The target is an SCP2 domain-containing protein from an Actinomycetes bacterium.

Target sequence: MKVAVVSPAPSGLASMVAELIEQNLARDPARRGLLRPSVAVLDASDADVTVFVRIALEEVRVGDGNLPDAHLSIRAPSARLLDLTTAPLRFGLPDVRSREGRAIVGDILGRRLRIRGLLRHPLRLARLTKLLSVADTGRRA

Starting minibinder sequence: MKKEKEAEKRFEEILAGYLSGEYSPKETLDLLKELKKASGLKEGSPKFRLFARLVKRAYKKEEEAKQ

Computed backbone of the complex, before any changes:
Amino acid sequence: MKVAVVSPAPSGLASMVAELIEQNLARDPARRGLLRPSVAVLDASDADVTVFVRIALEEVRVGDGNLPDAHLSIRAPSARLLDLTTAPLRFGLPDVRSREGRAIVGDILGRRLRIRGLLRHPLRLARLTKLLSVADTGRRA
Amino acid sequence: MKKEKEAEKRFEEILAGYLSGEYSPKETLDLLKELKKASGLKEGSPKFRLFARLVKRAYKKEEEAKQ
Repeated sequence: MKVAVVSPAPSGLASMVAELIEQNLARDPARRGLLRPSVAVLDASDADVTVFVRIALEEVRVGDGNLPDAHLSIRAPSARLLDLTTAPLRFGLPDVRSREGRAIVGDILGRRLRIRGLLRHPLRLARLTKLLSVADTGRRA
Repeated sequence: MKKEKEAEKRFEEILAGYLSGEYSPKETLDLLKELKKASGLKEGSPKFRLFARLVKRAYKKEEEAKQ
């Protein structure tokens, strides 16, 4: 199982995403089951930086740049992207029973957090959010 | 009230600067220390703690790579 940054001089976003996924997989090895083929793009609009995340069965590759045919594209200000990693999740989605989860839903409805591929690839989105999340979503806390 | 909003805005600037590559891991940690000292109110924030942890890790990896 390997998480790799494929850019020679990676952006802070690429490094952060790779480190986050690596730490989440190390902390919670059961999350290896989330490694199903998928390509996602994360775009931090205020930082003017875009990264891709290529997920495979035994590898996650993170690099700078856009992949226009990715299954998912998430665009938001940097702080909103970070909110996704800390908010409680339920079934890979923001948990509306929490204030934090409701805030993310509001950001999606208010178009401050834009997700392309939400309707076409809901399972891929759920797996991606779980890979990025530091919340204990599998526990009934 | 203005202090909390100013602190949140400053955090967002530091975060964006790190993500874009404007700030090194070391510079980012210094900026976060200044923000924490000035605000007092953000120390418990889950996203502040997460971001600081990830930047510390990046800084350690940079230092190890110099070895």

All structures and binding outcomes here are computational predictions, and none has been measured.

The first design puts asparagine in place of Lys61, on the binder's third helix, and the mutation is predicted to be tolerated. The lysine forms salt bridges with the target's Glu19 and Glu22, whereas the shorter, neutral asparagine only grazes Glu19. Those charge pairs apparently contribute little, as often happens when water competes for them. The starting sequence remains the current lead.

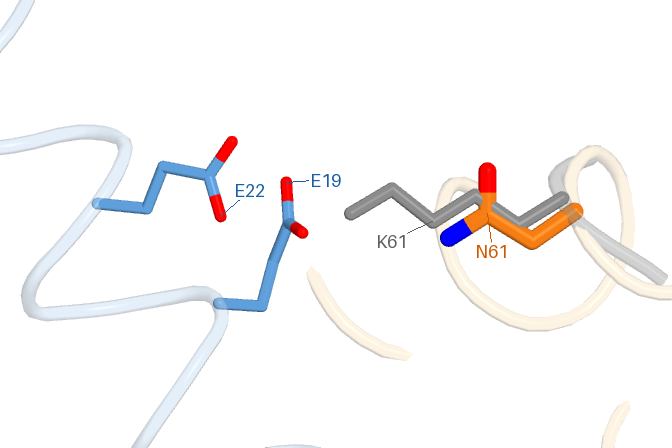
Asparagine (orange) in place of the binder's Lys61 (gray), with the target's Glu19 and Glu22 in blue. Here and below, any dashes link polar atoms that lie close in one sampled model; a bond that most other predictions lack is treated as absent in the text.

Tyrosine in place of Phe51, also on the third helix, is predicted to be damaging. Either ring rests against the target's Met16. Nearby, the binder's Tyr18 gains a contact with that methionine, while its Leu50 loses one with the target's Leu82. The added hydroxyl may be awkward to accommodate in a nonpolar spot, though the contacts alone don't settle the cause. Phe51 stays.

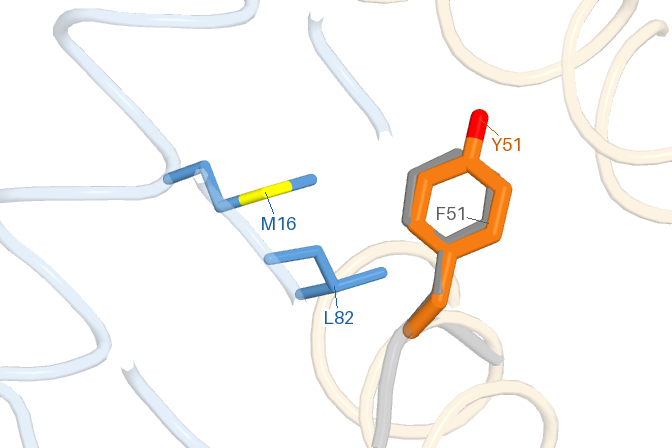
Tyrosine in place of the binder's Phe51, shown with the target's Met16 and Leu82.

With histidine in place of Leu50, one residue earlier in the binder, the predicted effect is damaging. The leucine lies against the target's Leu82, Thr86 and Val134. Histidine keeps these contacts and adds a hydrogen bond to the target's Thr85. A plausible reading is that moving a polar ring out of water and onto this largely hydrophobic patch costs more than the hydrogen bond returns. The mutation is dropped.

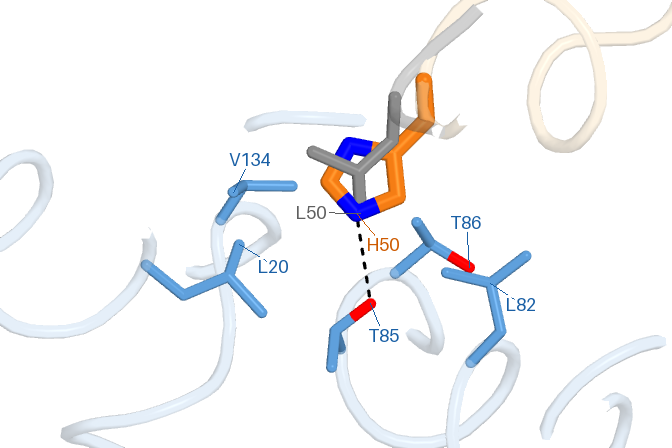
Histidine in place of the binder's Leu50, with target residues Leu20, Leu82, Thr85, Thr86 and Val134.

On the binder's first helix, aspartate in place of Leu19 is predicted to be severely damaging. The leucine's backbone hydrogen-bonds to the backbone of the target's Gly12 and Leu13, and its side chain nestles among Leu13, Met16 and Ser78. Aspartate loses all of this. In an altered pose, it meets the target's Ala79 and forms a salt bridge with Arg80, while the binder's Ala16 parts from the target's Ala47. The likely problem is that the original, mostly nonpolar pocket cannot compensate for a buried charge. The current lead keeps its leucine.

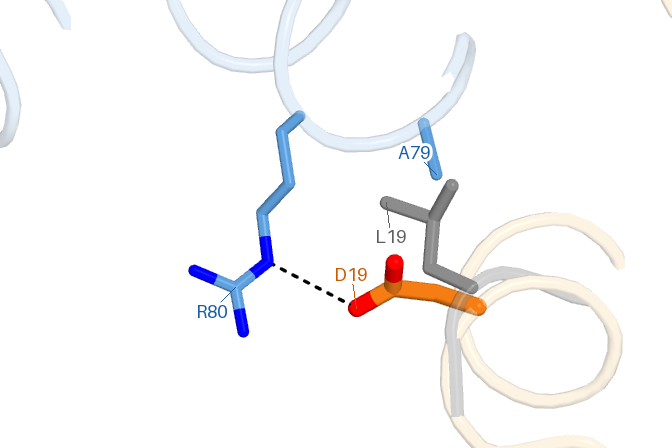
Aspartate in place of Leu19, with the old binder laid onto the new pose and the target's Ala79 and Arg80 drawn.

Asparagine in place of Gly21, in the loop after the binder's first helix, is predicted to be advantageous. Glycine has no steady contact with the target. Asparagine hydrogen-bonds to the backbone of the target's Pro10 and Gly12 and leans on Ser11, although the binder's Ser20 slips away from the target's Ala47. An amide can both donate and accept hydrogen bonds, which probably suits the exposed backbone where this target loop runs into a helix. This design becomes the current lead, and Asn21 is carried forward.

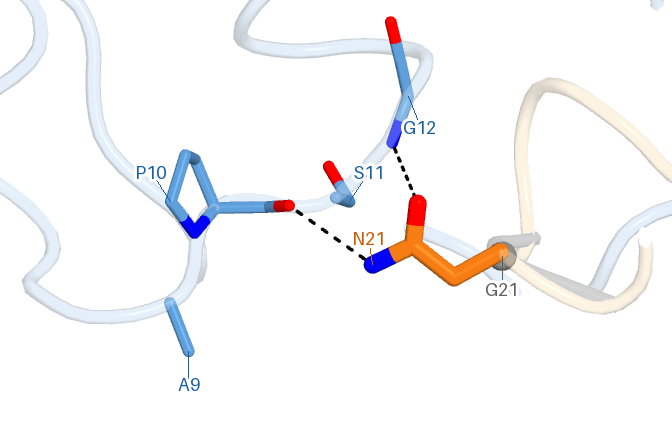
Asparagine in place of the binder's Gly21, alongside the target's Ala9, Pro10, Ser11 and Gly12.

The next design has isoleucine in place of Ser20, at the end of the first helix, and is predicted to be strongly damaging. Serine only brushes the target's Ala47 and Val49. Isoleucine makes firmer contact with Ala47, but its binder neighbors lose out: Leu15 leaves the target's Ala79, Ala16 leaves Ala47, and Leu19 loses its backbone hydrogen bond to Leu13. The bulky, branched side chain seems to act as a wedge that keeps the helix from seating. It is not kept.

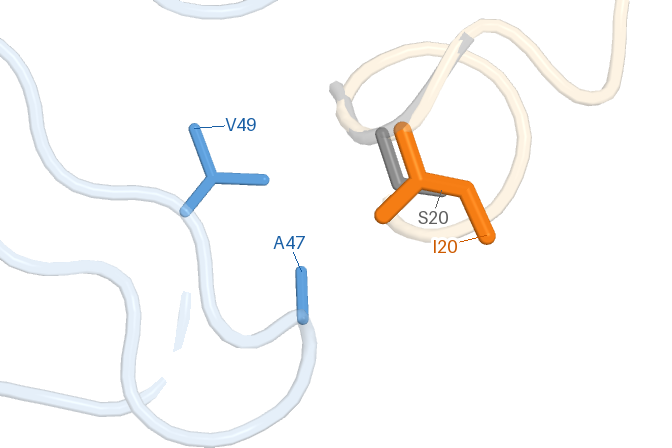
Isoleucine in place of the binder's Ser20, with the target's Ala47 and Val49.

Threonine in place of Phe11, earlier in the first helix, is predicted to be tolerated. The phenylalanine touches the target's Leu82, while the smaller threonine finds no lasting partner. The binder's Leu50 also trades the target's Leu82 for Leu20, and its Tyr18 picks up the target's Met16. These adjustments may offset the missing ring. With no net gain, the current lead is unchanged.

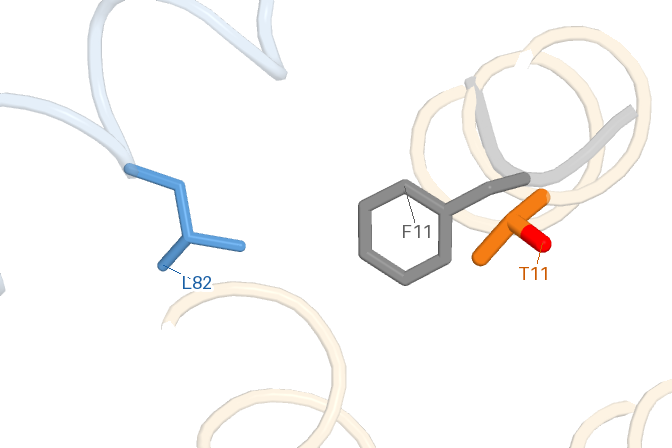
Threonine in place of the binder's Phe11, shown with the target's Leu82.

A design with valine in place of Leu50 comes out as neutral in the prediction. Valine still meets the target's Thr86 and Val134 but no longer reaches Leu82. Histidine kept more contacts at this position and fared worse, which suggests that nonpolar character matters more here than reach. Leu50 is retained.

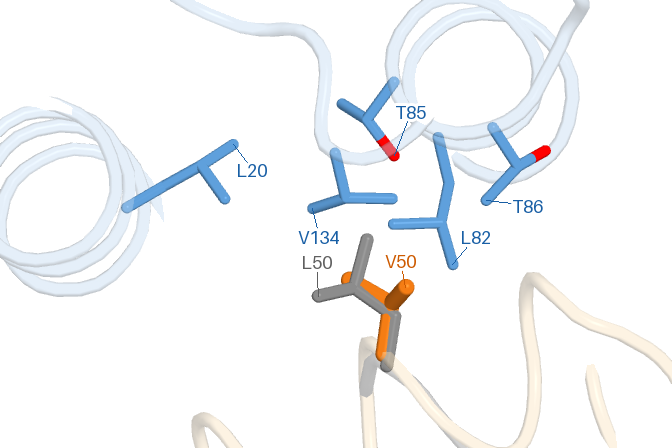
Valine in place of the binder's Leu50, with target residues Leu20, Leu82, Thr85, Thr86 and Val134.

Glutamate in place of Lys61 reverses a charge on the third helix and is predicted to be tolerated. The salt bridges to the target's Glu19 and Glu22 disappear, and the new carboxylate sits near the like charge of Glu19. Elsewhere, the binder's Arg53 is no longer close to the target's Arg27, which may relieve some repulsion. Together with the asparagine result, this implies that position 61 is fairly indifferent to charge. The lysine stays.

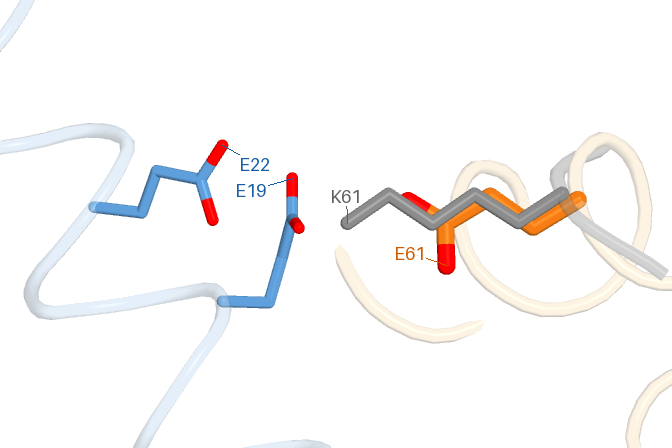
Glutamate in place of the binder's Lys61, with the target's Glu19 and Glu22.

Leucine in place of Ala58, about a turn back along the same helix, is predicted to be advantageous. Alanine makes no consistent contact, whereas leucine reaches the target's Ser15 and Glu19. These are polar residues, but their side-chain carbons offer a surface for a hydrophobic group to cover. The benefit probably comes from filling unused space between the helices with a residue that is itself comfortable in a helix. The current lead now carries both Asn21 and Leu58.

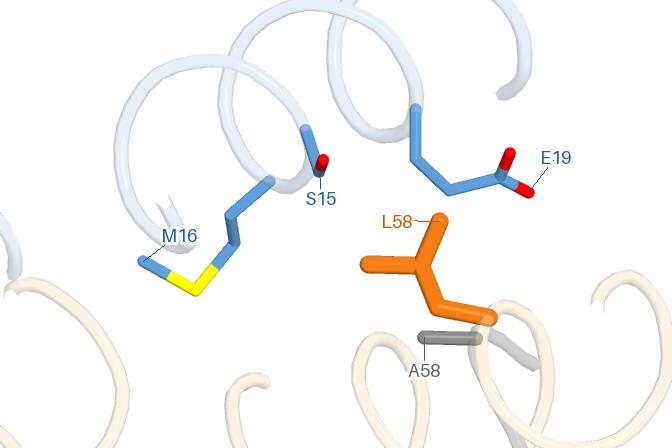
Leucine in place of the binder's Ala58, alongside the target's Ser15, Met16 and Glu19.

With valine in place of Leu19, the prediction is that the mutation is tolerated. The backbone hydrogen bonds to the target's Gly12 and Leu13 survive, and the side chain still touches Leu13 while exchanging Met16 and Ser78 for Ala47 and Val49. The binder's Leu15 gains the target's Met16 as its Leu54 loses it, and its Ala16 loses the target's Ala47. Some reshuffling appears acceptable while the backbone stays anchored. The current lead stands.

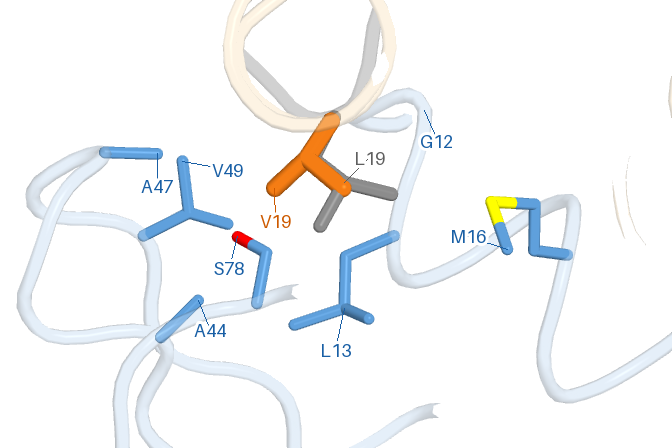
Valine in place of the binder's Leu19, with target residues including Gly12, Leu13, Met16, Ala47, Val49 and Ser78.

Asparagine in place of Leu19 is predicted to be tolerated as well. It preserves the same backbone hydrogen bonds, touches the target's Leu13 and adds a hydrogen bond to Ser78, though the binder's Ala16 again loses the target's Ala47. Asparagine is nearly the same shape as aspartate, so the contrast points to charge as the earlier problem. The comparison is imperfect, because Asn21 and Leu58 are now present and may steady the pose. Leu19 is kept.

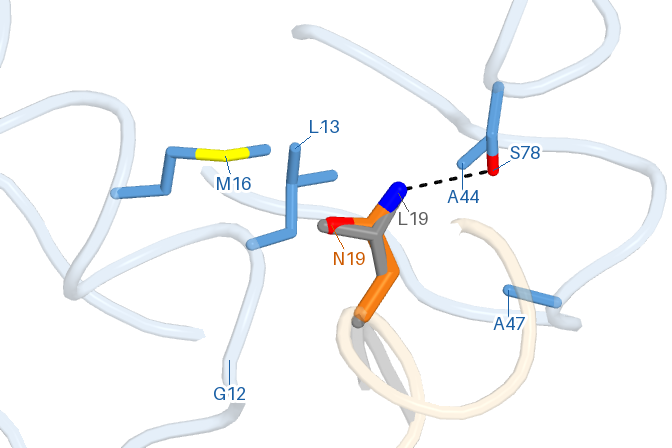
Asparagine in place of the binder's Leu19, with target residues including Gly12, Leu13, Met16 and Ser78.

Phenylalanine in place of Tyr18 removes a hydroxyl from the first helix, and the predicted effect is neutral. In the current lead, the tyrosine lies over the target's Gly12 and Met16, and phenylalanine does the same. The ring therefore seems to supply the contact with little help from the hydroxyl. The mutation is not adopted.

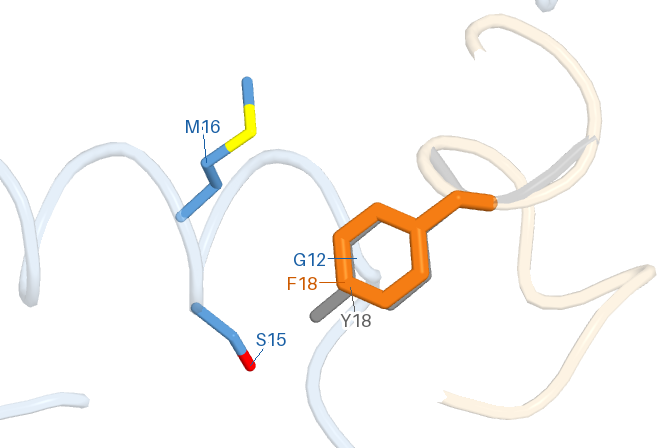
Phenylalanine in place of the binder's Tyr18, with the target's Gly12, Ser15 and Met16.

On the third helix, threonine in place of Arg53 is predicted to be tolerated. Arginine hydrogen-bonds to the target's Gln23, while the much shorter threonine has no stable contact. The binder's Arg57 now settles against that glutamine. Either this compensates or the hydrogen bond is worth little to begin with. Arg53 remains in the current lead.

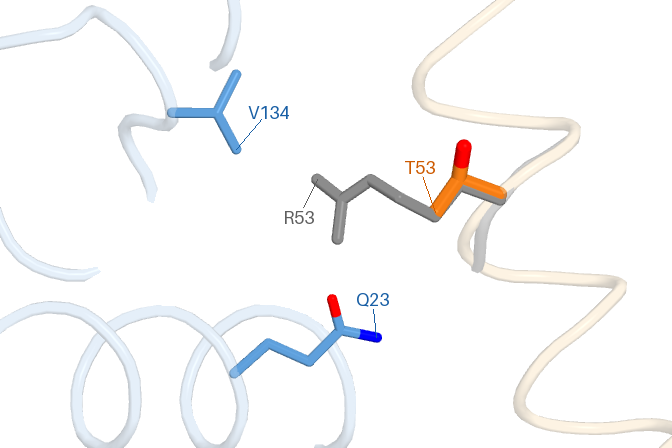
Threonine in place of the binder's Arg53, shown with the target's Gln23 and Val134.

Glutamate in place of Lys47, near the start of the third helix, is a tolerated mutation according to the prediction. Lysine contacts the target's Leu82 and Asp83, forming a salt bridge with the latter, but also sits near the positive Arg80. Glutamate touches Leu82 and Thr86 and hydrogen-bonds to Thr86, at the price of lying near the negative Asp83. On this patch of mixed charge, each residue seems to bring a benefit and a penalty. The lysine is kept.

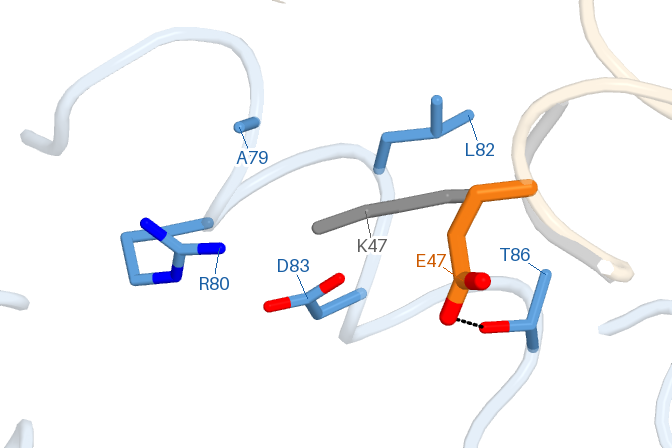
Glutamate in place of the binder's Lys47, with target residues Ala79, Arg80, Leu82, Asp83 and Thr86.

Histidine in place of Tyr18 is predicted to be tolerated. The smaller ring holds on to the target's Met16 but gives up Gly12, and the binder's Leu19 loses its own contact with that methionine. Position 18 apparently accepts rings of differing size and polarity, although these designs don't show whether a ring is required. Tyr18 stays.

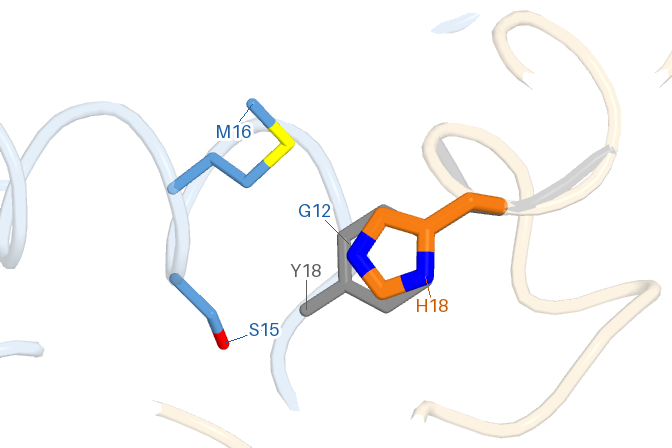
Histidine in place of the binder's Tyr18, alongside the target's Gly12, Ser15 and Met16.

For leucine in place of Phe51, the predicted outcome is neutral. Leucine makes only a glancing contact with the target's Met16, where phenylalanine sits firmly against it. Close aromatic contact thus looks dispensable, which supports the idea that tyrosine's trouble comes from the polarity or added length of its hydroxyl. The current lead does not change.

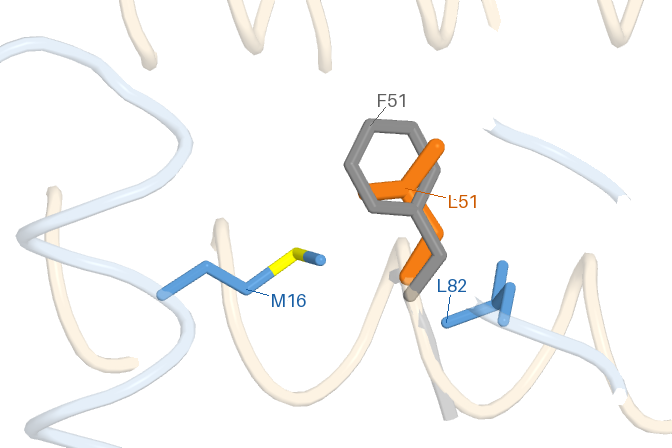
Leucine in place of the binder's Phe51, with the target's Met16 and Leu82.

Alanine in place of Ser20 is predicted to be tolerated. Serine skims the target's Ala47 in the current lead, and alanine sits just as lightly by Ala47 and Val49. Set beside the isoleucine design, this suggests that the position needs to stay small and has little use for the hydroxyl. Serine is retained.

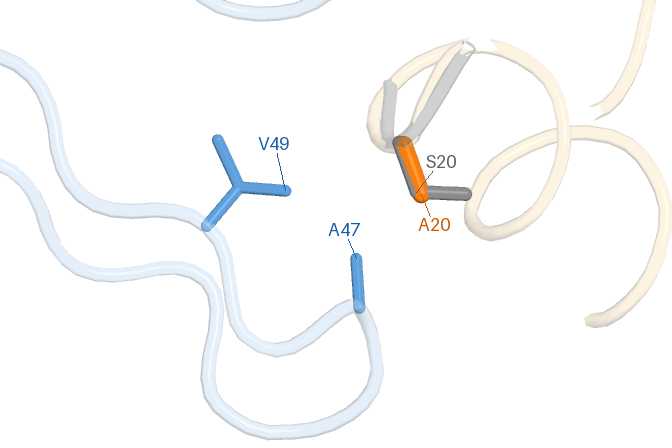
Alanine in place of the binder's Ser20, shown with the target's Ala47 and Val49.

Serine in place of Glu8, early in the binder's first helix, is predicted to be neutral. Neither residue makes a lasting contact with the target, so the change in size and charge presumably goes unnoticed at the interface. The mutation is not carried forward.

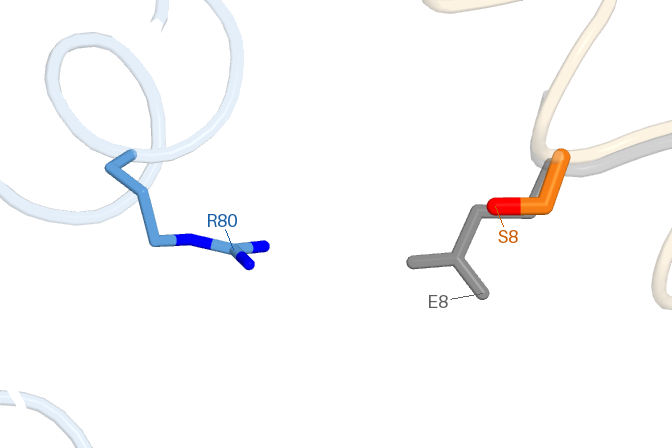
Serine in place of the binder's Glu8, with the target's Arg80.

The best design overall has asparagine in place of Gly21 and leucine in place of Ala58. It is predicted to bind better than the starting design, and its interface is modelled with confidence.

Final sequence: MKKEKEAEKRFEEILAGYLSNEYSPKETLDLLKELKKASGLKEGSPKFRLFARLVKRLYKKEEEAKQ

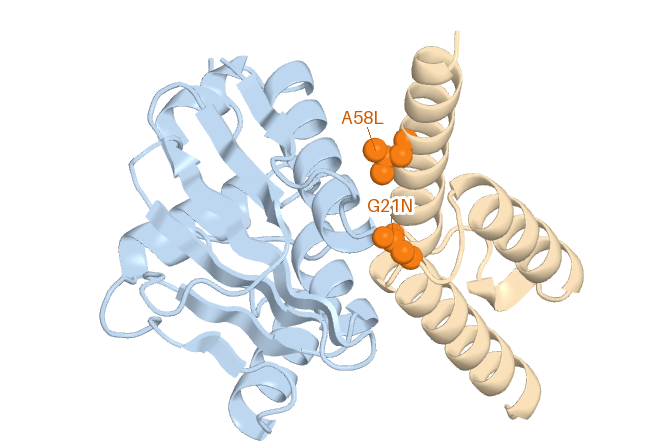
The whole final complex, with the target in pale blue, the binder in pale orange and the changed side chains, Asn21 and Leu58, as orange spheres.

The predictions favor a binder that lays two helices over the target's hydrophobic surface around Leu13, Met16, Leu20, Leu82 and Val134. The binder's Leu15, Tyr18, Leu19, Leu50, Phe51 and Leu54 cover much of it, although Leu15 and Leu54 are never varied. The backbone of binder residue 19 appears to anchor the pose at the target's Gly12 and Leu13. The gains come from positions that initially have no steady contact: an amide at binder position 21 to hydrogen-bond with the target's backbone at Pro10 and Gly12, and a leucine at 58 to reach the target's Ser15 and Glu19.

Within the binder, the predictions also favor an uncharged residue at 19, a small one at 20, and nonpolar side chains at 50 and 51, while any of the rings tried serves at 18. Positions 8, 11, 47, 53 and 61 accept the individual mutations tried, including charge reversals at 47 and 61, so the salt bridges there seem a low priority. The things to avoid are a negative charge at 19 and branched bulk at 20 above all, followed by polar rings at 50 or 51, even when one offers a new hydrogen bond.